# Mutating a minibinder against a Phyllobacterium DUF982 protein

The target was a DUF982 domain-containing protein from Phyllobacterium.

Target sequence: MRKYPFRSVTVATKEVGRYRTITSVEEAGEFLAHDWPAEKGRTHLKARIACLDVMEKAIGVSAAREAFIEAAKESDIYIQEER

Starting binder sequence: SRLLRRLLRILKDVKGISARMVKELLYFAEELVSGNISADDFAELLKHIINRAGKENADYIIKKAEKLLKEAGVSEDVRKKIIDAAKEYVKENQ

Here is the predicted structure of the unmutated complex.
């Protein structure tokens, strides 16, 4: 079971034409760390820290989801999100 | 890995740090050695950990982080940059 589920966010991957739908903070953290298809910018780091903070129960899931979306938009891999 | 397990044992008794935070610190150290993140990135994580653990634990955390970086193979110049940034952060946030 993936920890800290959230309404999905769909992003591009390293493989052209393939997308990944992220549905939890745990999955977002893993994607940021291991599968990020672009250069790692400032918002990428903030999103990794936000995911850690959720796992430490320091902030809410929605804050990490928002940070992940900002990172995806900065890296131009954002596709869509579930409302 | 054997290195991860040894380093977790070194850090697991640090007051105010969870095993998850120690694990993340090690992964960042491995990424730093691999060139996947910068010294500044590692310093930001270290400052964050200090903030979560409380400033009374800062000196101990910095000392253990320096040992971790050395054992992970991080150069002296990069270690100094990271450690000095963390010390300055603690001084500014007293």
């Amino acid at each position: 079971m993936r920890k800290y589920p959230f309404r999905s966010v769909t992003v591009a991957t390293k493989e052209v034409g393939r997308y990944r739908t992220i549905t939890s903070v745990e999955e977002a953290g893993e994607f940021l760390a291991h599968d990020w298809p672009a250069e790692k910018g400032r918002t990428h780091l903030k999103a990794r820290i936000a995911c850690l903070d959720v796992m430490e129960k320091a902030i809410g899931v929605s804050a990490a989801r928002e940070a992940f979306i900002e990172a995806a938009k900065e890296s131009d891999i954002y596709i869509q999100e579930e409302r | 890995s054997r290195l991860l397990r040894r380093l977790l044992r070194i850090l697991k008794d640090v007051k105010g740090i969870s095993a998850r935070m120690v694990k993340e610190l090690l992964y960042f150290a491995e990424e730093l050695v691999s060139g996947n993140i910068s010294a500044d990135d590692f310093a930001e994580l270290l400052k964050h950990i200090i903030n979560r653990a409380g400033k009374e634990n800062a000196d101990y955390i910095i000392k253990k982080a320096e040992k971790l970086l050395k054992e992970a193979g991080v150069s002296e110049d990069v270690r100094k940059k990271i450690i000095d940034a963390a010390k300055e952060y603690v001084k500014e946030n007293q």

All structures and binding outcomes here were predicted by computation rather than measured.

## 1. S18H

If I had to sum up the prediction for S18H in a word, it'd be neutral. Ser18, in a binder loop, hydrogen-bonded to target Glu56. Histidine kept that bond and also rested against the glutamate, but the added contact brought no clear benefit. The starting sequence remained the working design.

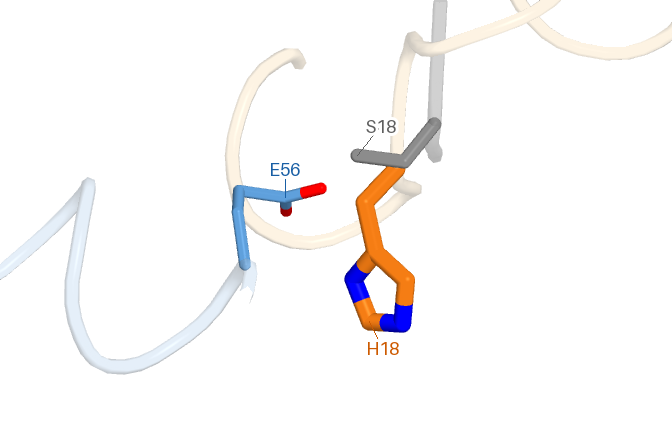
S18H beside target Glu56, with the old side chain in gray, the new one in orange and the target residue in blue. Only one of the repeated predictions is pictured each time, with dashes for its possible hydrogen bonds; the text goes by what most predictions agree on, which may be fewer bonds.

## 2. D41W

With D41W installed, the design was predicted to be an inferior binder. Asp41, in binder helix 3, had lain against target Leu45. The tryptophan variant could not be placed reliably on the target, so excess bulk is only a possible explanation. Aspartate stayed.

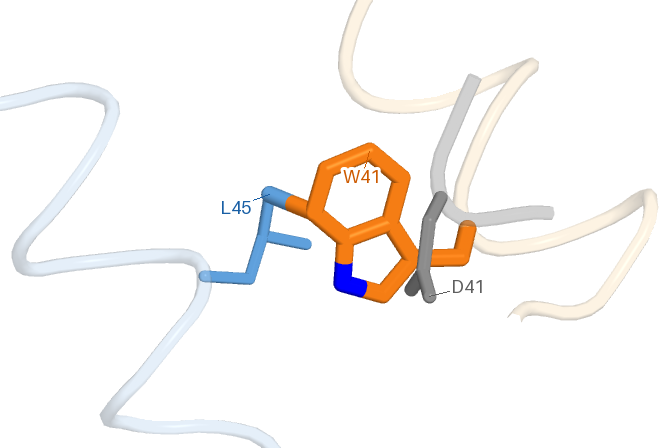
D41W with target Leu45.

## 3. R52Q

Annotation for R52Q: predicted to reduce affinity, and not kept. Arg52, in binder helix 3, had only grazed target Asp53 and Ala58, yet glutamine left the binding geometry uncertain. Losing a positive charge near an acidic residue may have mattered, though such faint contacts explain little.

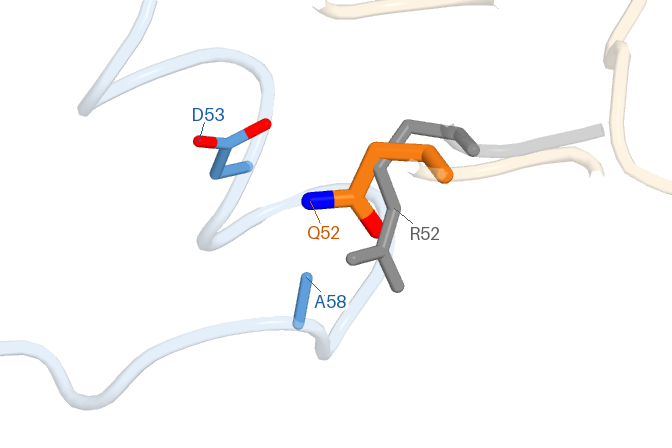
R52Q with target Asp53 and Ala58.

## 4. M21D

M21D was modelled as a likely poorer binder than the working design and was dropped. Met21, in binder helix 2, had leaned on target Glu56. No dependable arrangement emerged with aspartate, plausibly because it shortened the side chain and brought a negative charge toward that glutamate.

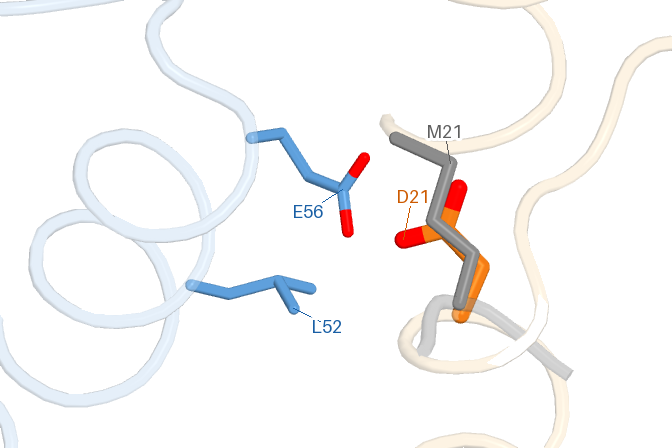
M21D with target Leu52 and Glu56.

## 5. D41L

Built from the working design, the D41L variant was predicted to be the stronger binder. Where binder Asp41 had met only target Leu45, leucine also covered target Gly41 and Arg42. A medium-sized nonpolar side chain seems to suit this patch, where a target loop runs into a helix. Although binder Glu31 lost its salt bridge to target Arg48, D41L was carried forward.

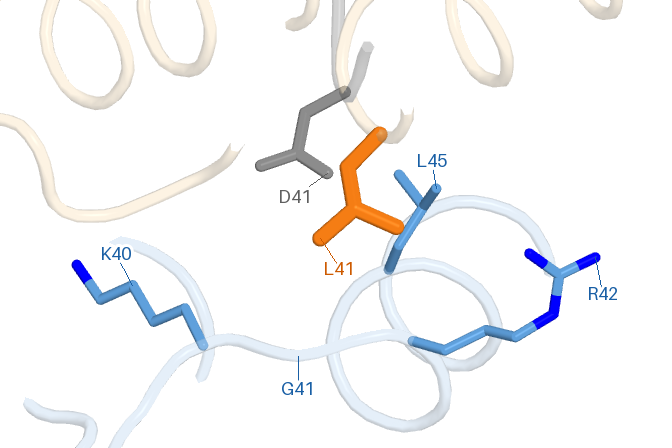
D41L with target Lys40, Gly41, Arg42 and Leu45.

## 6. H48Y

Note on H48Y: it weakened predicted affinity and was set aside. His48, in binder helix 3, had touched target Ile49 and hydrogen-bonded to target Asp53. Tyrosine preserved both interactions and also pressed against Asp53. Elsewhere, binder Arg52 gained a salt bridge to target Glu56, while binder Met21 lost its contact with target Leu52. The larger ring may have disturbed the surrounding fit, but the contacts give no clear cause.

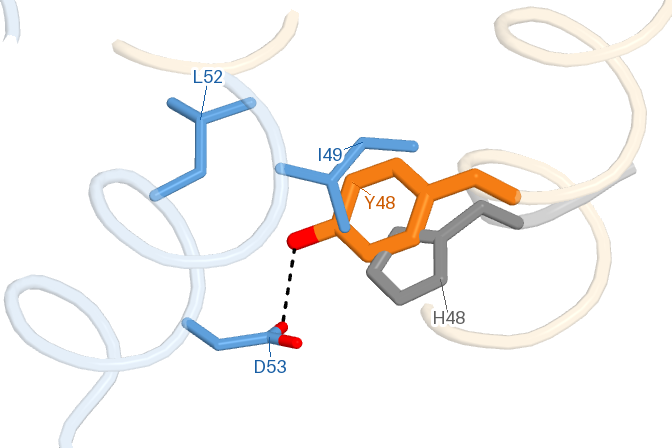
H48Y with target Ile49, Leu52 and Asp53.

## 7. M21A+Y27H+L41F+R52K

Summed up briefly, the prediction for M21A+Y27H+L41F+R52K was far worse. In binder helix 2, Met21 had contacted target Leu52, and Tyr27 target Arg48. In helix 3, Leu41 had covered target Gly41, Arg42 and Leu45, while Arg52 paired with target Asp53. Changing them together gave no trustworthy complex, so no single mutation can be blamed. None was kept.

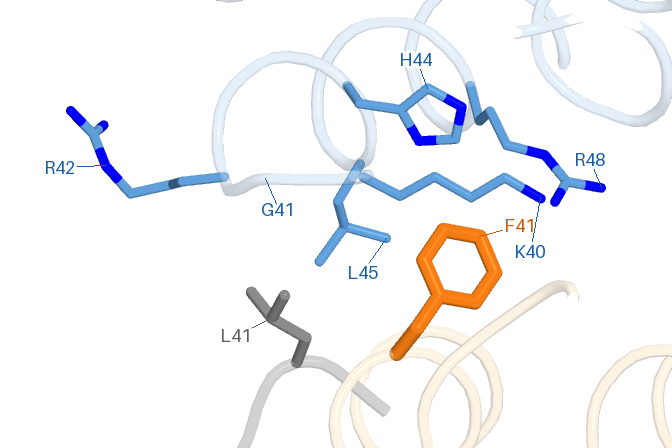
The L41F mutation of this variant, with target residues including Gly41, Arg42 and Leu45.

## 8. R20K+M21N+L41V+L45P

With R20K+M21N+L41V+L45P installed, the design was expected to be a far inferior binder. Binder Arg20, in helix 2, had touched target Leu52 and Met55 and formed a salt bridge with Glu56. Binder Met21 had also met target Leu52, binder Leu41 had covered its patch, and binder Leu45 had brushed target Leu45 and Ile49.

The variant's placement was unresolved. Proline lacks the backbone NH that helical hydrogen bonds need and may have disrupted helix 3, but its effect wasn't isolated. The whole set was discarded.

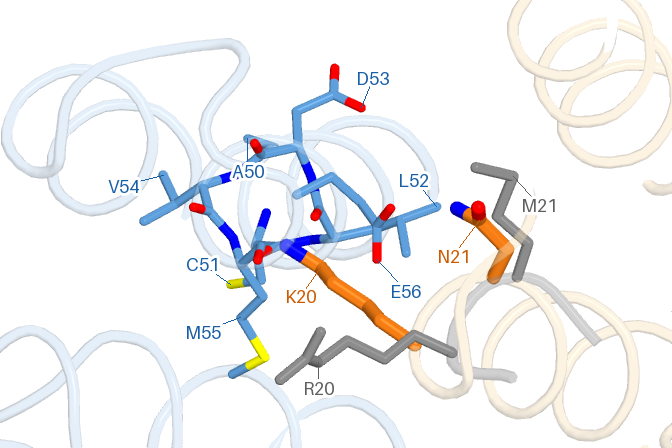
R20K and M21N, with the variant laid onto the earlier design's pose, near target residues including Leu52, Met55 and Glu56.

## 9. R52K

Annotation for R52K: affinity-reducing in the prediction. Binder Arg52 had formed a salt bridge with target Asp53, whereas lysine only skimmed target Asp53, Glu56 and Ala58. The charge was the same, so arginine's longer reach and broader hydrogen-bonding group probably mattered. Arginine stayed.

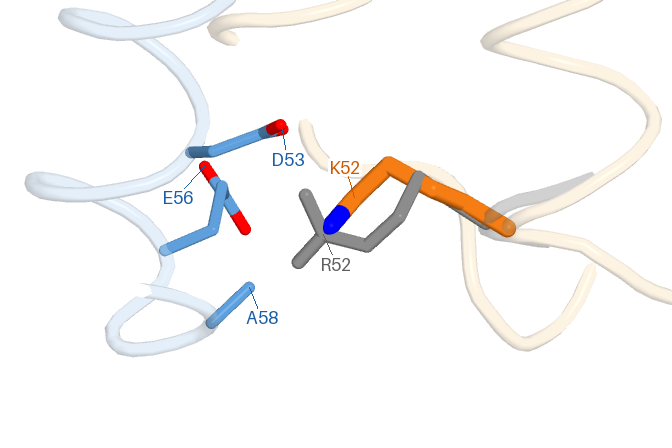
R52K with target Asp53, Glu56 and Ala58.

## 10. I83V

I83V was computed to give a likely better binder than the working design, and it was adopted. Neither isoleucine nor valine made lasting contact with the target from this position in binder helix 5. Binder Arg20 did gain a hydrogen bond to the backbone of target Met55. A small shift within the binder might connect the two, but no direct contact explains the gain.

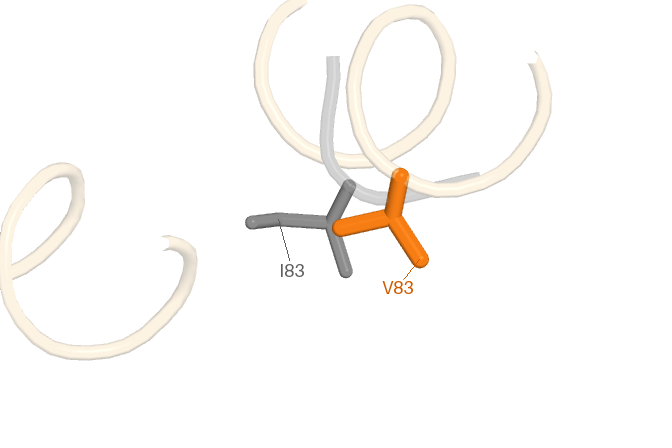
I83V, with no target residue close enough to be drawn.

## 11. H48Y

This H48Y variant was built from the working design that now carried I83V, and it was predicted to be much the weaker binder. Tyrosine kept histidine's contact with target Ile49 and its hydrogen bond to Asp53, and added packing against target Leu52 and Asp53. Those contacts don't explain the drop, a reminder that touching more of the target need not mean fitting it better. Binder His48 was retained.

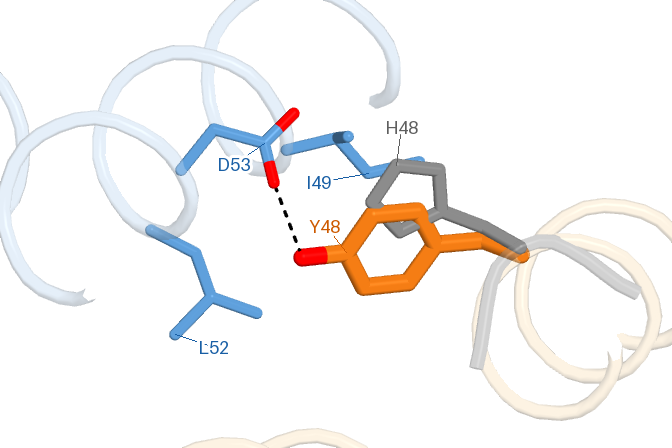
H48Y beside target Ile49, Leu52 and Asp53.

## 12. L41V

Note on L41V: it left predicted affinity about as it was. Valine still reached target Gly41 and Leu45, though not Arg42. Binder Arg20 lost its bond to the target Met55 backbone, and binder Met21 parted from target Leu52. A smaller nonpolar side chain was apparently adequate here, but leucine stayed in the working design.

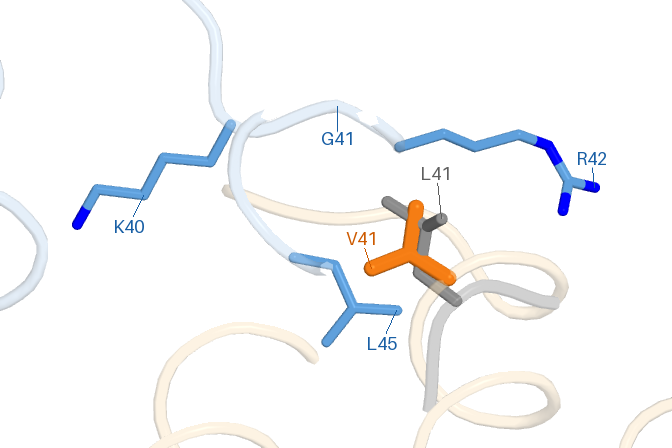
L41V with target Lys40, Gly41, Arg42 and Leu45.

## 13. R52K

In a word, the prediction for R52K on the updated working design was worse. This time lysine kept the salt bridge that binder Arg52 made with target Asp53, so a missing bridge can't be the whole story. The geometry of arginine's flat guanidinium group may suit this site better. The mutation was dropped.

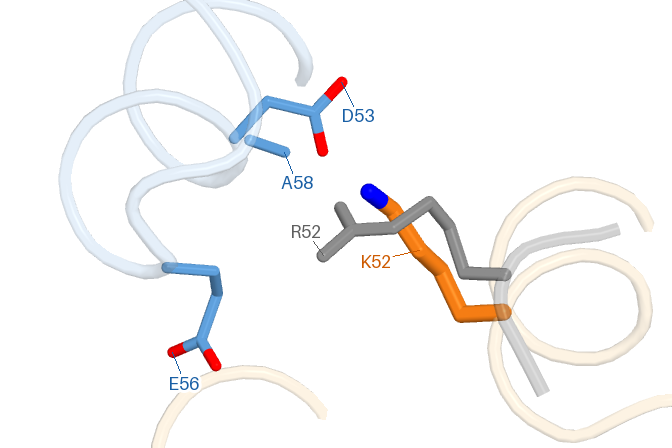
R52K beside target Asp53, Glu56 and Ala58.

## 14. N36Q

With N36Q installed, the design was predicted to be a superior binder. Asn36, in a binder loop, had scarcely reached target Lys40. Glutamine, longer by a methylene, hydrogen-bonded to that lysine and lay against it, which plausibly accounts for the gain.

Binder Tyr27 also left target Lys40 and Arg48 for His34, and binder Glu31 regained its salt bridge to target Arg48. Binder Arg20 came near the similarly charged target Lys3. N36Q was carried forward.

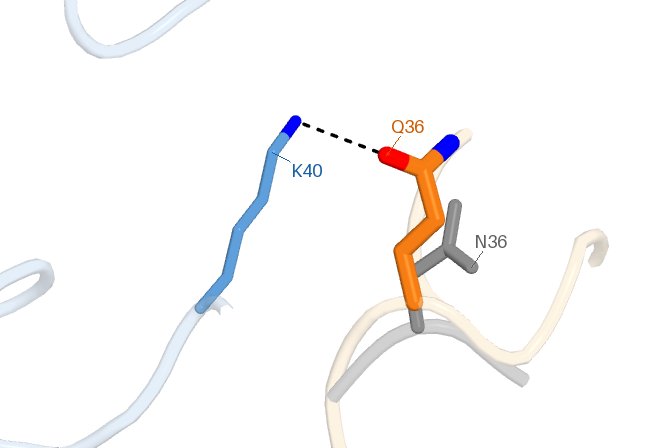
N36Q with target Lys40.

## 15. F28R

Annotation for F28R: predicted to reduce affinity sharply, and not kept. Phe28, in binder helix 2, had rested on target Leu45 and Arg48. Arginine gave up that packing and put a positive charge beside target Arg48, probably a costly exchange. The salt bridge from binder Glu31 to that arginine vanished, as did binder Met21's contact with target Leu52. Binder Arg20 moved away from target Lys3, evidently without compensating.

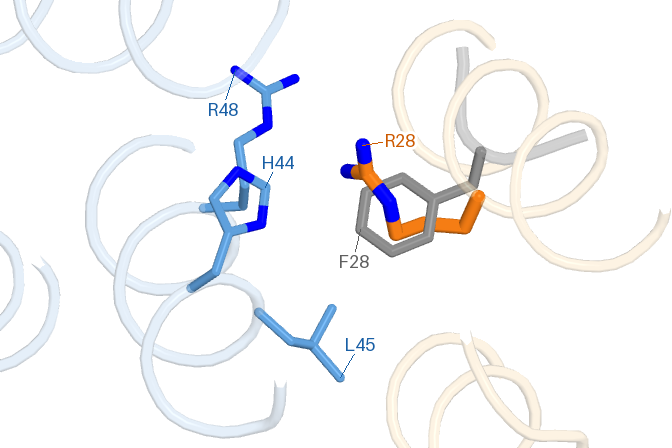
F28R with target His44, Leu45 and Arg48.

## 16. Q36R

Q36R was modelled as a likely far poorer binder than the working design. Binder Gln36's hydrogen bond and packing with target Lys40 gave way to neighboring positive charges, which presumably repelled each other. Binder Ile37 also lost touch with that lysine, binder Glu31 lost its bridge to target Arg48, and binder Tyr27 shifted from target His34 back to Arg48. Glutamine stayed.

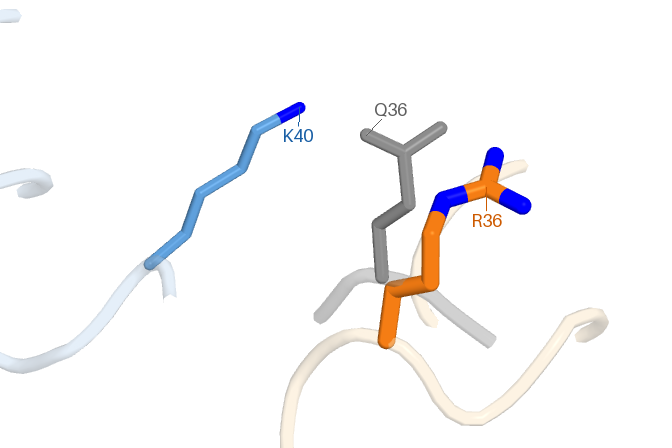
Q36R with target Lys40.

## 17. L41E

Built from the working design, the L41E variant was computed to be the weaker binder by a wide margin. Glutamate touched only target Leu45, giving up Gly41 and Arg42 and resembling the original aspartate. That suggests nonpolar coverage matters more here than an acid near target Arg42.

Binder Glu24 replaced Met21 against target Leu52, binder Glu31 lost its packing with target Lys40, and binder Arg20 drew away from target Lys3. Leucine was retained.

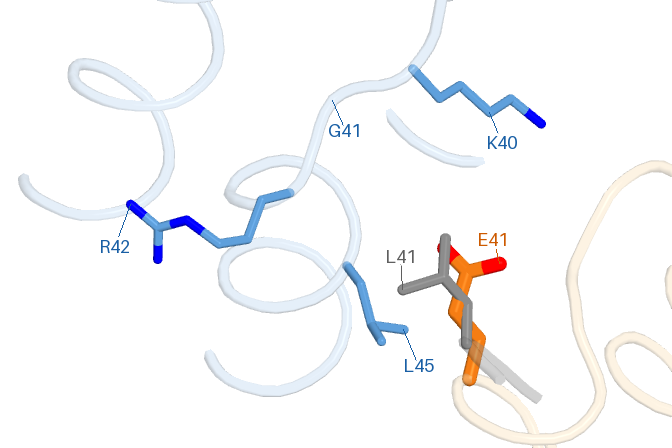
L41E with target Lys40, Gly41, Arg42 and Leu45.

## 18. R20E

Note on R20E: it improved predicted affinity and joined the working design. Binder Arg20 had formed a salt bridge with target Glu56 and a hydrogen bond with the Met55 backbone, but it also sat near target Lys3. Glutamate kept only the packing against target Met55. Relief of repulsion from the lysine may have outweighed the lost bonds, although no new salt bridge appeared.

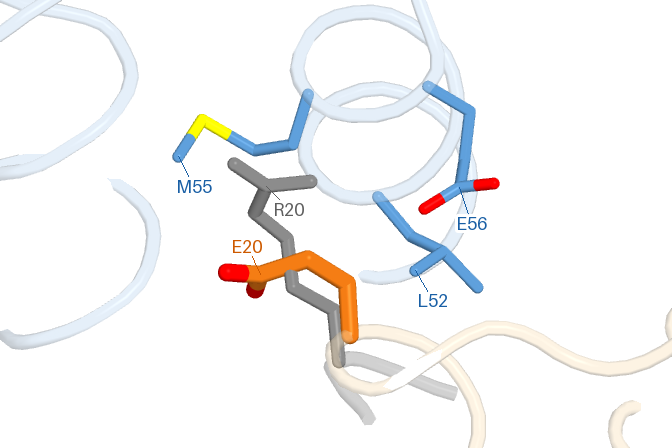
R20E with target Leu52, Met55 and Glu56.

## 19. A29I+L45F+H48Y+A72V

My one word for the A29I+L45F+H48Y+A72V prediction would be better, and all four mutations were kept. Binder Leu45 had only brushed target Ile49 and Leu52, whereas phenylalanine settled against both and against target Leu45. Binder Tyr48 kept histidine's interactions and added packing with target Leu52 and Asp53. Binder Glu24 also gained contact with target Leu52.

Binder positions 29 and 72, in helices 2 and 4, had no persistent target contact before or after. Since H48Y alone had fared worse twice, its companions may have accommodated it or simply outweighed it. No single mutation can take the credit.

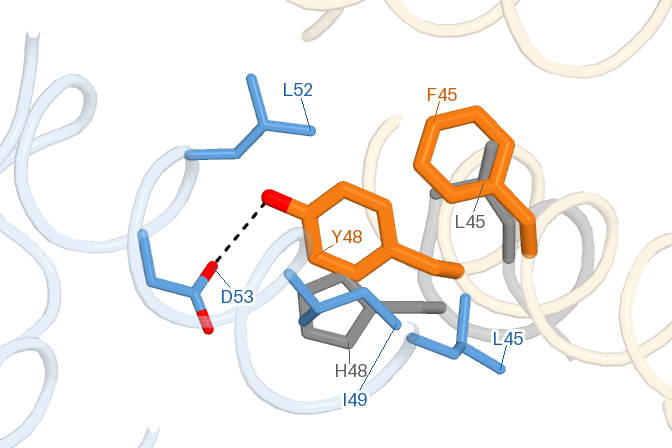
H48Y and L45F with target Leu45, Ile49, Leu52 and Asp53.

## The resulting design

The best design overall carried R20E+A29I+N36Q+D41L+L45F+H48Y+A72V+I83V. It was predicted to be a far better binder than the starting sequence, and its interface was modelled with confidence.

Final binder sequence: SRLLRRLLRILKDVKGISAEMVKELLYFIEELVSGQISADLFAEFLKYIINRAGKENADYIIKKAEKLLKEVGVSEDVRKKIVDAAKEYVKENQ

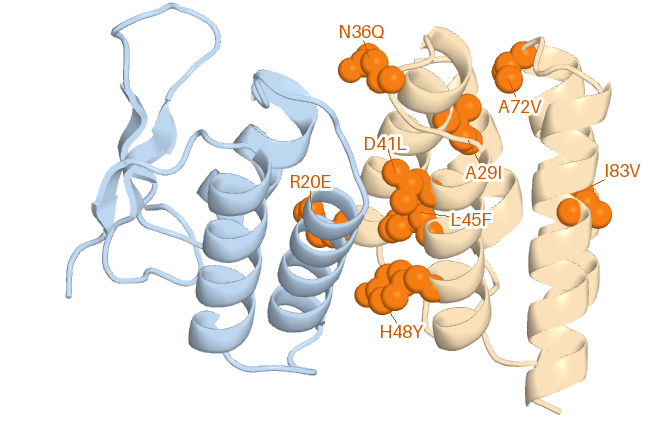
The whole final complex, with the target in pale blue, the binder in pale orange and side chains that differ from the start as orange spheres.

## What this target wants from a binder

The predictions favored nonpolar coverage of the target helix bearing Leu45, Ile49 and Leu52. Binder Phe28 and Leu41 flanked target Leu45, and valine served about as well at binder position 41. Binder Phe45 and Tyr48 extended the coverage, but they were favored only as a set with Ile29 and Val72. Without the other changes, histidine was preferred at position 48.

Around that patch, the models favored matching the target's charges. On the basic side, binder Glu24 and Glu31 paired with target Arg48, while Glu31 and the neutral, polar Gln36 engaged target Lys40. Binder Tyr27 added a hydrogen bond to target His34. On the acidic side, binder Arg52 paired with target Asp53 or, in the final design, Glu56, which also met binder Ser18 and Met21. At binder position 20, where arginine had approached target Lys3, glutamate was preferred.

The predictions argued against arginine at binder positions 28 and 36, acids or tryptophan at 41, aspartate at 21, and lysine or glutamine at 52. They also favored valine at binder position 83, so residues away from the interface deserve attention too.